Shaping a Helical Minibinder Against a Germin-Like Protein

The starting design was a minibinder of 89 residues that laid two helices against a plant germin-like protein, covering a largely hydrophobic strand surface and the loops beside it. All structures and effects described here came from computation and were not measured by experiment.

Target sequence: MALLQYPPGTVNPPHTHPRGTELLFIIEGTLEVGLVDTTNKLFTNVLYKGDIFAFPKGLVHFQINNDKYQTVTALAAFSSSNAGLVRLPNTLFNSSAPISDEVLEISFGVSGDVVKALRAQFA

Starting binder sequence: SLRERLEAELQEYKDGLADINEMLAQAEQTIAEYEAKIKAAEEAGASEGEIEKLRRVKDAAQKIKNYLLFLRAMTEAGIAELEEQIANQ

Co-folded model of the target and the binder:
């Protein structure tokens, strides 16, 4: 299992575990979580100490600690010893060889200036 | 066919059981790891607060294990029912 810390005001940005389902237990603090299913439907919940939540394999999900002062501590189990991790902002805007401006501009329907600004956030 | 639908559902239950068993193995490993950490901290004269932090992680892993044991029992019952239905085809 992994012991996780969520410092105050931080987000674990949208990501997937391609090869494993994650089961999350809240040890201390209050954590907001979100999950997007394959129909693009968002499910959110606020988890308190003692709560359990599941992130199904391959689905996009995130966590945010909205508290100003308290760190959230949680424990995660994965259905695979090699669940993997894809952090979507980093994959899209900070891959080692960049995805072309043309692909990103067309995919998001935005100008090159917006793509440049997004890349700068993750550089 | 009904048999094909039942067999597909059975495979989904078996896949879920394998996932549950993997997570149970992780929970048991974490419980054992933190039992050893608590023992070592006690032997080293660690503060009560330091030991309590370790116990909270062990207790969380135990709660995850208990939840997974419940899910395993339900999944095994579902497998047995599906196998009986298939055998009656």

On the binder's first helix, Asp19, Glu22, Met23 and Gln26 lay along the target stretch from Ala77 to Ser80, while Ala27 and Thr30 met target Met1. On the second helix, Val57, Ala60, Lys63, Ile64, Tyr67 and Leu68 covered the strands, and Arg56 formed a salt bridge with target Glu28. Each step made one replacement in the baseline, the best design so far, which at first was the starting design.

The first step changed binder Ala27, which rested against target Met1, to Glu. Swapped into the baseline, this replacement was predicted to impair binding severely. The variant could not be placed reliably on the target. A longer, charged side chain probably fitted poorly where a methyl group had met the nonpolar methionine.

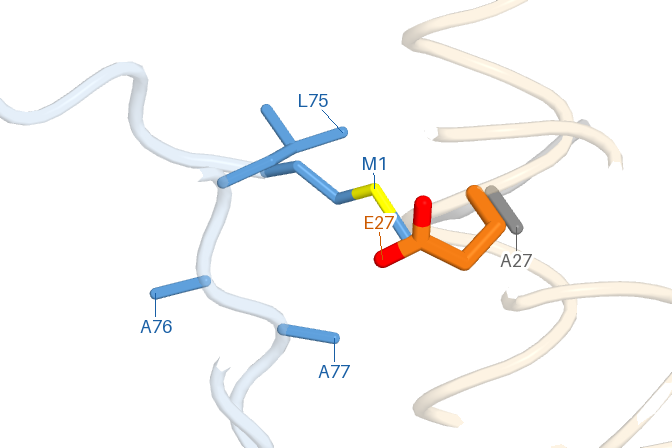
Ala27 to Glu, laid onto the baseline pose near target Met1, Leu75, Ala76 and Ala77, with the old side chain gray, the new one orange and target residues blue. The close-ups each come from a single predicted structure, whose polar contacts are dashed; the discussion ignores those that don't recur across predictions.

The next step took binder Ala61, which only grazed target Met1 and Leu75, to Val. The modeled complex suggested looser binding than the baseline's, and its arrangement was uncertain. Although alanine made little contact, there may have been no room for a branched side chain.

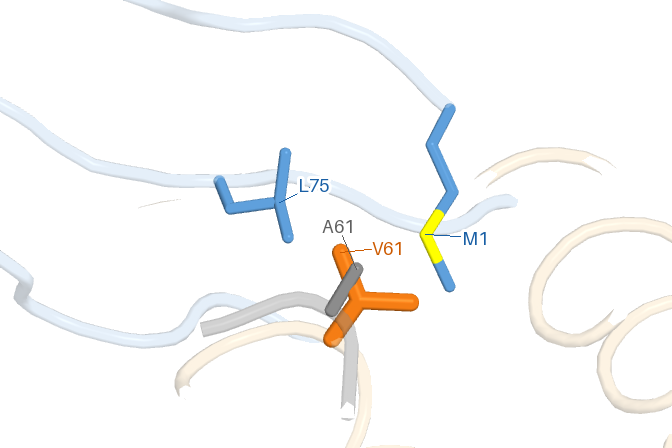
Ala61 to Val, with target Met1 and Leu75.

Binder Tyr67, lying against target Leu23 and Ile52, was then changed to Phe. With this replacement, predicted affinity was preserved. Phenylalanine kept the same partners, though binder Gln26 lost its packing against target Phe78. The tyrosine hydroxyl appeared dispensable on this hydrophobic patch, and the baseline stayed as it was.

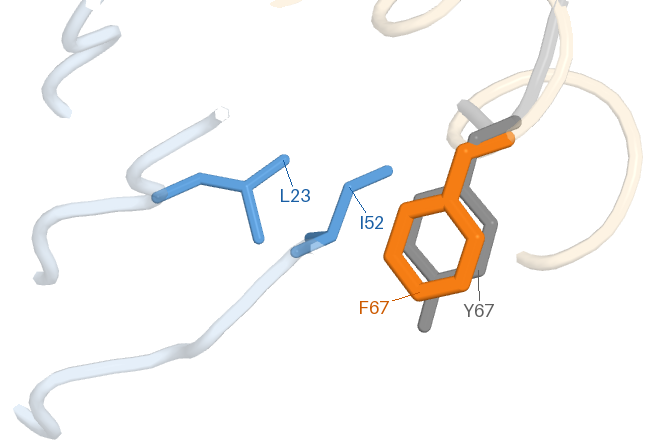
Tyr67 to Phe, with target Leu23 and Ile52.

Binder Ile51, in the second helix and without lasting contact with the target, was changed to Leu. The replacement was computed to be neutral for binding and was not kept. Leucine also stayed clear of the target, as suited a conservative exchange outside the interface. The packing of binder Gln26 against target Phe78 again lapsed, at no apparent cost.

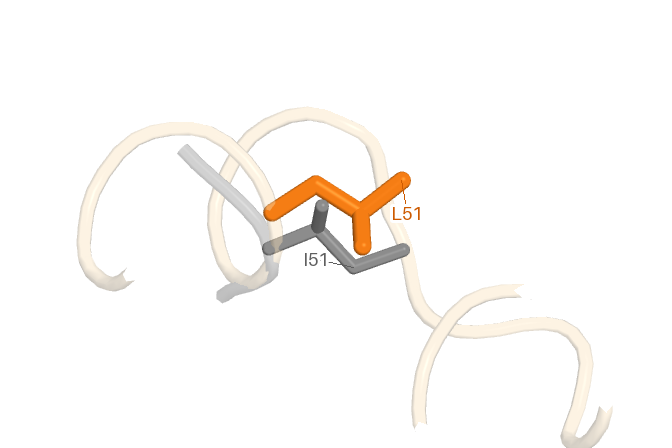
Ile51 to Leu, with no target residue near enough to be drawn.

The following step changed binder Met23, which nestled against target Ala77, Phe78 and Ser79, to Lys. The resulting binder was predicted to underperform the baseline by a wide margin, and no dependable binding arrangement emerged. Lysine is long and flexible like methionine, but its charged tip was probably costly to shield from water here.

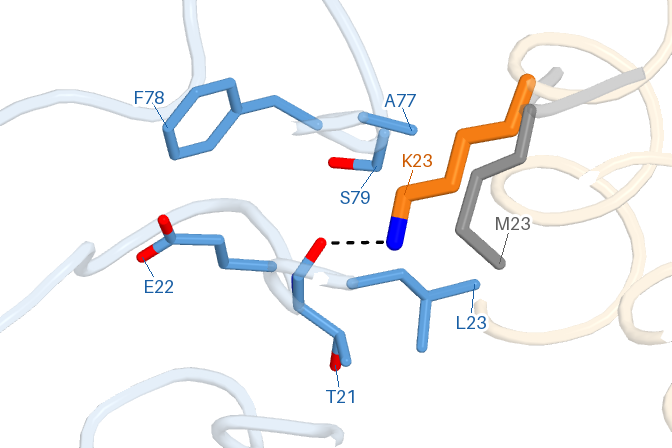
Met23 to Lys, with target Thr21, Glu22, Leu23, Ala77, Phe78 and Ser79.

Binder Val57, in contact with target Leu3, was changed to Gln. Predicted affinity was compromised, and the model left the binder's position in doubt. A longer side chain ending in a polar amide was likely a poor substitute for a compact hydrocarbon beside leucine.

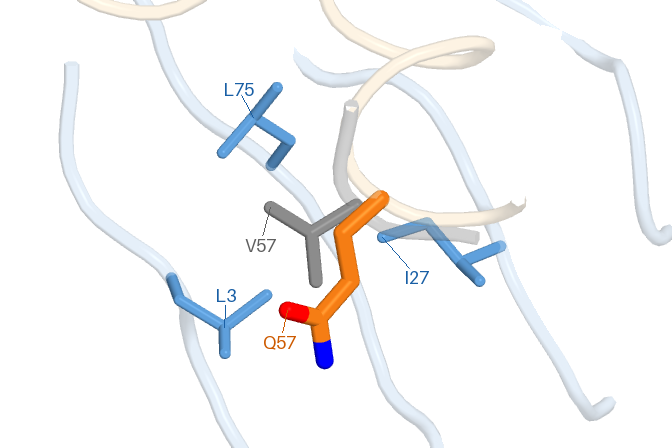
Val57 to Gln, with target Leu3, Ile27 and Leu75.

The next step returned to binder Tyr67 and its contacts with target Leu23 and Ile52, this time substituting Ile. In the baseline, this exchange made essentially no difference to predicted binding and was not retained. Isoleucine reached Ile52 but not Leu23, and binder Gln26 lost its packing against target Phe78. Together with the phenylalanine result, this suggested that a sizable hydrophobic group sufficed, aromatic or not.

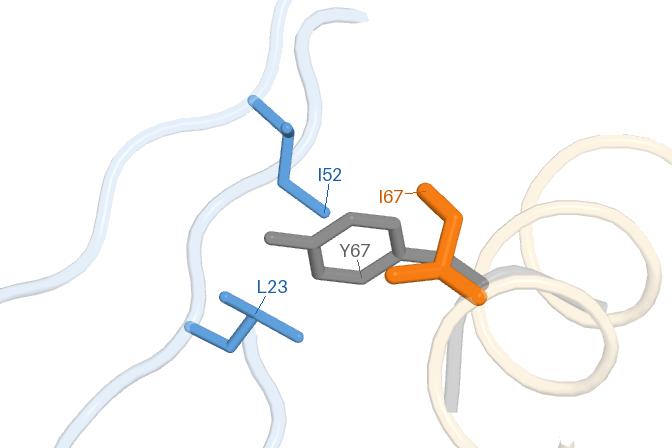
Tyr67 to Ile, with target Leu23 and Ile52.

Binder Glu22, which leaned on target Ser79 and Ser80, was changed to Ala. The modeled complex suggested no real change in binding, so Glu22 stayed. Alanine kept Ser79 but fell short of Ser80, and the packing between binder Gln26 and target Phe78 dropped out. The glutamate's charge and reach along this loop seemed to contribute little.

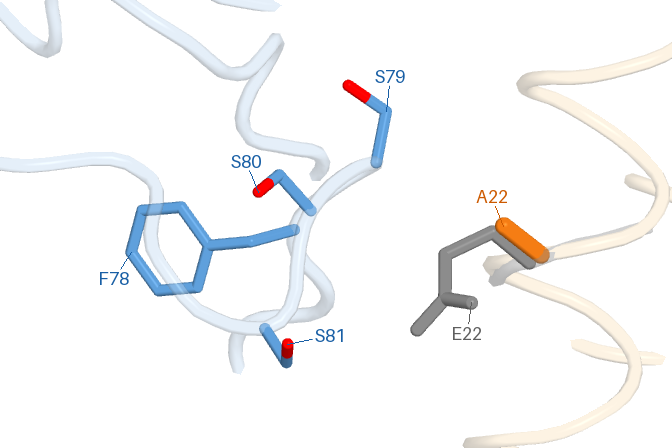
Glu22 to Ala, with target Phe78, Ser79, Ser80 and Ser81.

Binder Ala27, against target Met1, was next changed to Leu. With leucine there, predicted affinity slipped, and the complex could not be modeled with confidence. Since both a hydrophobic and a charged replacement had lost ground, limited space was the likely common cause, with charge perhaps explaining the heavier penalty for glutamate.

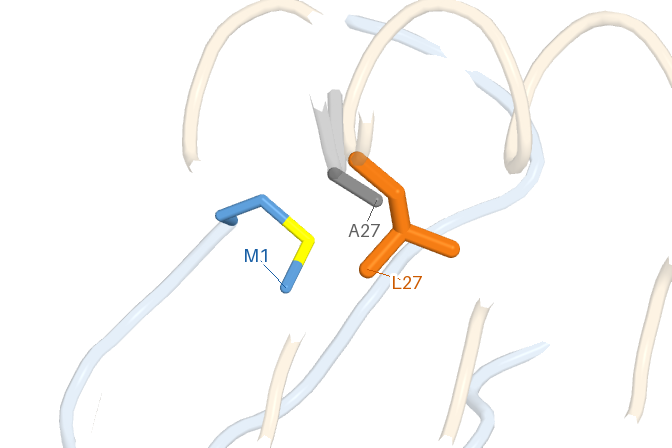
Ala27 to Leu, with target Met1.

Binder Ile64, seated among target Met1, Phe25 and Leu75, was changed to Arg. Introduced into this binder, the replacement was a major setback for predicted binding. No trustworthy placement was found. Arginine would have pushed a bulky, charged group into a hydrophobic cluster that probably could neither accommodate it nor satisfy its charge.

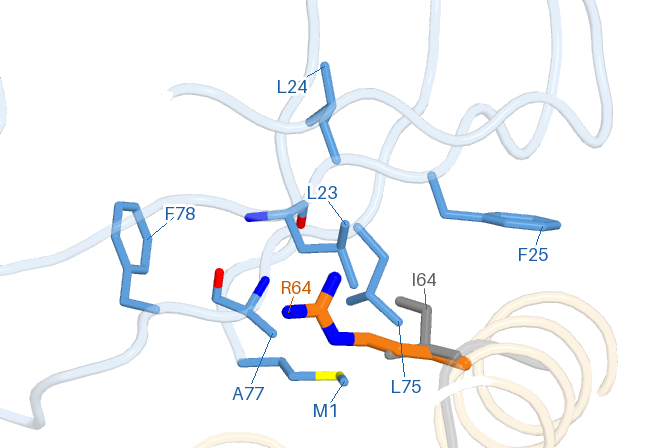
Ile64 to Arg, laid onto the baseline pose near target Met1, Leu23, Phe25, Leu75, Ala77 and Phe78.

Another step changed binder Ala61, at the fringe of target Met1 and Leu75, to Asp. This binder was expected to fall far short of the baseline, and how it would sit remained unresolved. Aspartate added both bulk and a carboxylate beside nonpolar side chains, which may be why it fared worse than valine.

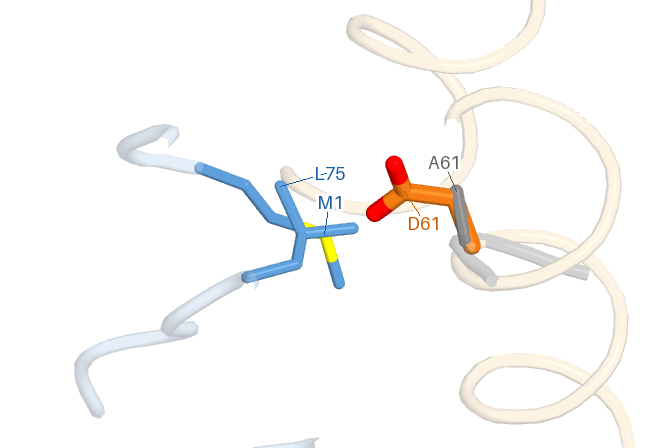
Ala61 to Asp, laid onto the baseline pose near target Met1 and Leu75.

Binder Val57, the partner of target Leu3, was then changed to Ala. Computed affinity was reduced, and the variant had no well-defined position on the target. Alanine presumably left the space beside Leu3 underfilled. Taken with the glutamine result, this pointed to a need for both hydrophobicity and adequate size.

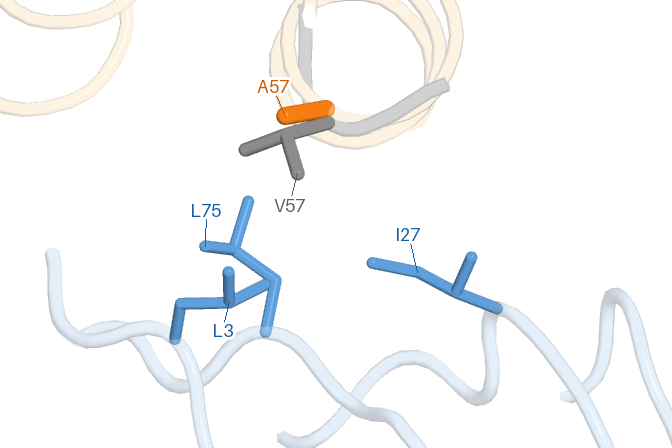
Val57 to Ala, with target Leu3, Ile27 and Leu75.

Binder Phe70, in the second helix and with no persistent target contact, was changed to Arg. Swapped into the baseline, the replacement boosted predicted binding and was carried forward. Arginine made no lasting contact either, while binder Gln26 lost its packing against target Phe78 and binder Thr30 lost its hydrogen bond to the backbone of target Met1. The contacts did not explain the gain, though a charged residue may have suited the binder's surface better than an unused aromatic ring.

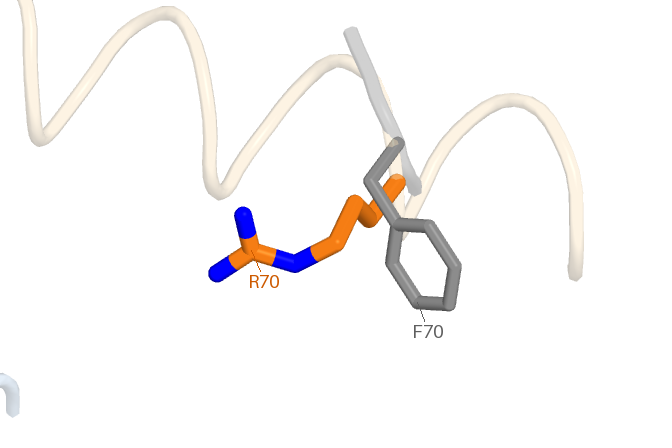
Phe70 to Arg, with no target residue near enough to be drawn.

In the baseline now carrying Arg70, binder Gln26 was hydrogen bonded to the backbone of target Phe78, and the next step changed it to Lys. The modeled complex suggested much looser binding. Lysine merely brushed target Met1, Phe78 and Ser81, and binder Met23 lost contact with target Ala77. The missing hydrogen bond was the likely cause, since glutamine's amide can both donate and accept, whereas lysine's amine only donates and has a different reach.

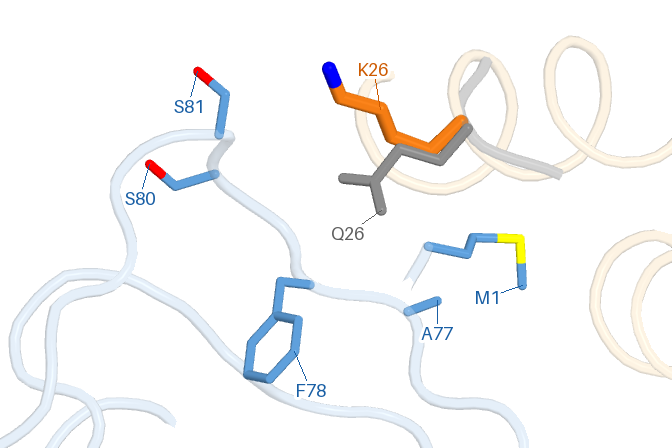
Gln26 to Lys, with target Met1, Ala77, Phe78, Ser80 and Ser81.

Binder Met74, another second-helix residue that did not steadily engage the target, was changed to Glu. Predicted affinity climbed, and Glu74 joined the baseline. The glutamate also stayed off the target, so direct contacts offered no explanation. It lay about one helical turn from binder Arg70, where opposite charges can stabilize a helix, but that remained conjecture.

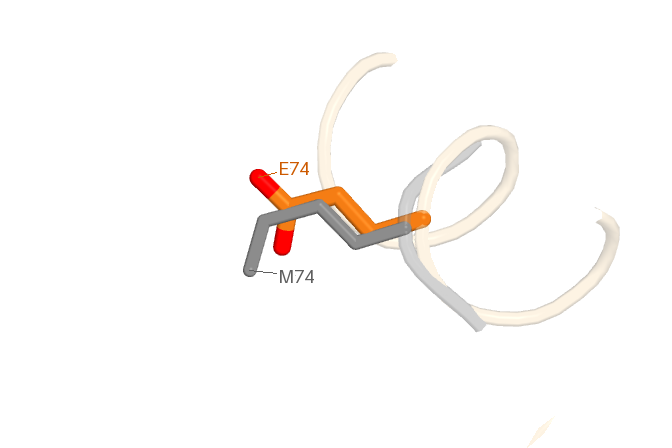
Met74 to Glu, with no target residue near enough to be drawn.

Binder Ile64, in the cluster of target Met1, Phe25 and Leu75, was next changed to Val. This replacement was an improvement for predicted binding and entered the baseline. Valine kept Met1 and Phe25, but neither it nor binder Ala60 now rested on target Leu75. Meanwhile binder Glu22 picked up contact with target Ser80, and binder Thr30 regained its hydrogen bond to the backbone of target Met1. Unlike arginine, valine preserved the site's hydrophobic character, and its smaller size may have let the helices settle more comfortably.

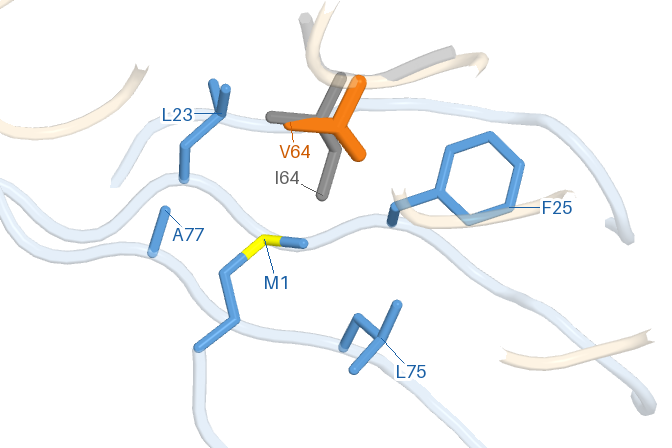
Ile64 to Val, with target Met1, Leu23, Phe25, Leu75 and Ala77.

Binder Gln85, near the end of the second helix and clear of the target, was changed to Glu. The resulting binder was predicted to match the baseline and was not adopted. Glutamate likewise formed no stable contact, so the added charge probably had little to act on.

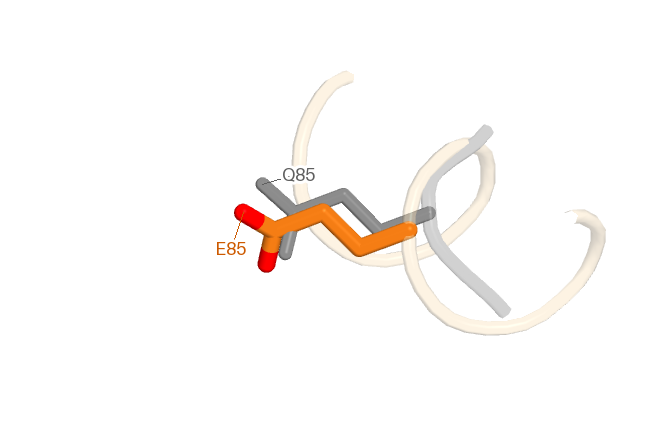
Gln85 to Glu, with no target residue near enough to be drawn.

Binder Gln26, which in this baseline both lay against target Phe78 and hydrogen bonded to its backbone, was changed to Leu. Predicted affinity was badly compromised. Leucine only skimmed target Met1 and Phe78, and binder Glu22 lost target Ser80. Neither a charged nor a hydrophobic replacement had reproduced the backbone hydrogen bond, strengthening the inference that this position depended on it.

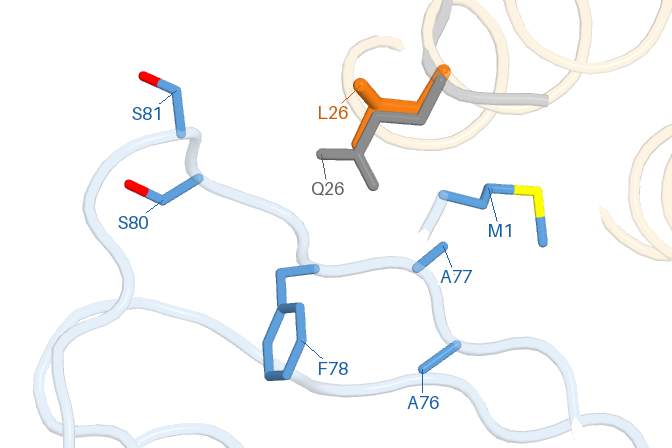
Gln26 to Leu, with target Met1, Ala76, Ala77, Phe78, Ser80 and Ser81.

Binder Ala61, in light contact with target Met1 and Leu75, was changed to Ile. Placed in the baseline, it sharply impaired predicted binding. Isoleucine did press against both residues, but binder Glu22 lost target Ser80. Fuller local contact had not made a better complex. As with valine and aspartate, the extra bulk probably interfered with the seating of the binder.

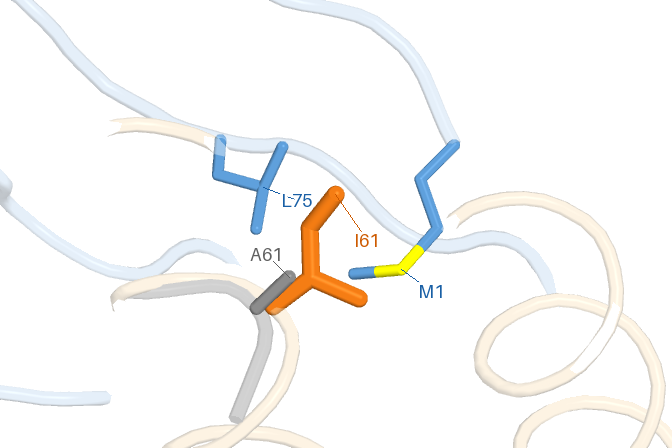
Ala61 to Ile, with target Met1 and Leu75.

The best design overall carried Phe70 to Arg, Met74 to Glu and Ile64 to Val. It was predicted to bind far better than the starting design, with a confidently modeled interface that closely resembled the original, although binder Val57 now reached target Leu75 as well as Leu3.

Final binder sequence: SLRERLEAELQEYKDGLADINEMLAQAEQTIAEYEAKIKAAEEAGASEGEIEKLRRVKDAAQKVKNYLLRLRAETEAGIAELEEQIANQ

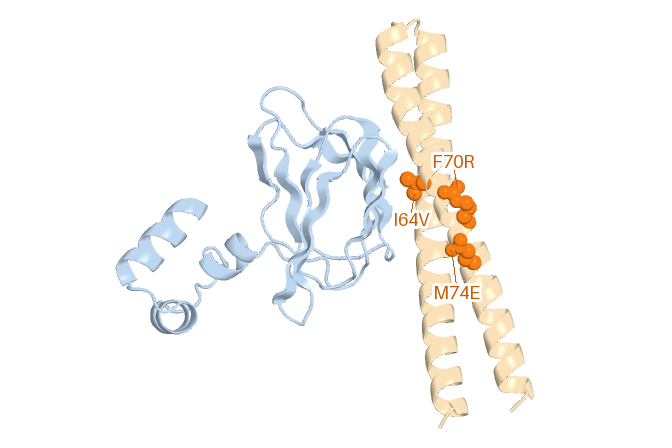
The whole final complex, with the target pale blue, the binder pale orange and the side chains that differ from the start as orange spheres.

The predictions favored a binder that covered the hydrophobic surface around target Met1, Leu3, Phe25 and Leu75 with closely fitted nonpolar side chains: valine at binder positions 57 and 64, and alanine at 27 and 61. Along target Ala77 to Ser79, they favored methionine at binder position 23 and glutamine at 26, with its hydrogen bond to the Phe78 backbone. The salt bridge from binder Arg56 to target Glu28 and the hydrogen bond from binder Thr30 to target Met1 were present in the final model, but neither residue was varied.

Binder position 67 accepted aromatic or aliphatic hydrophobic side chains, and position 22 tolerated alanine. Away from the target, the predictions preferred Arg70 and Glu74 to the original hydrophobic residues. They argued against charge at binder positions 23, 27, 61 and 64, against a smaller or polar residue at 57, against giving up Gln26, and against enlarging Ala27 or Ala61, even where a larger side chain appeared to offer more contact.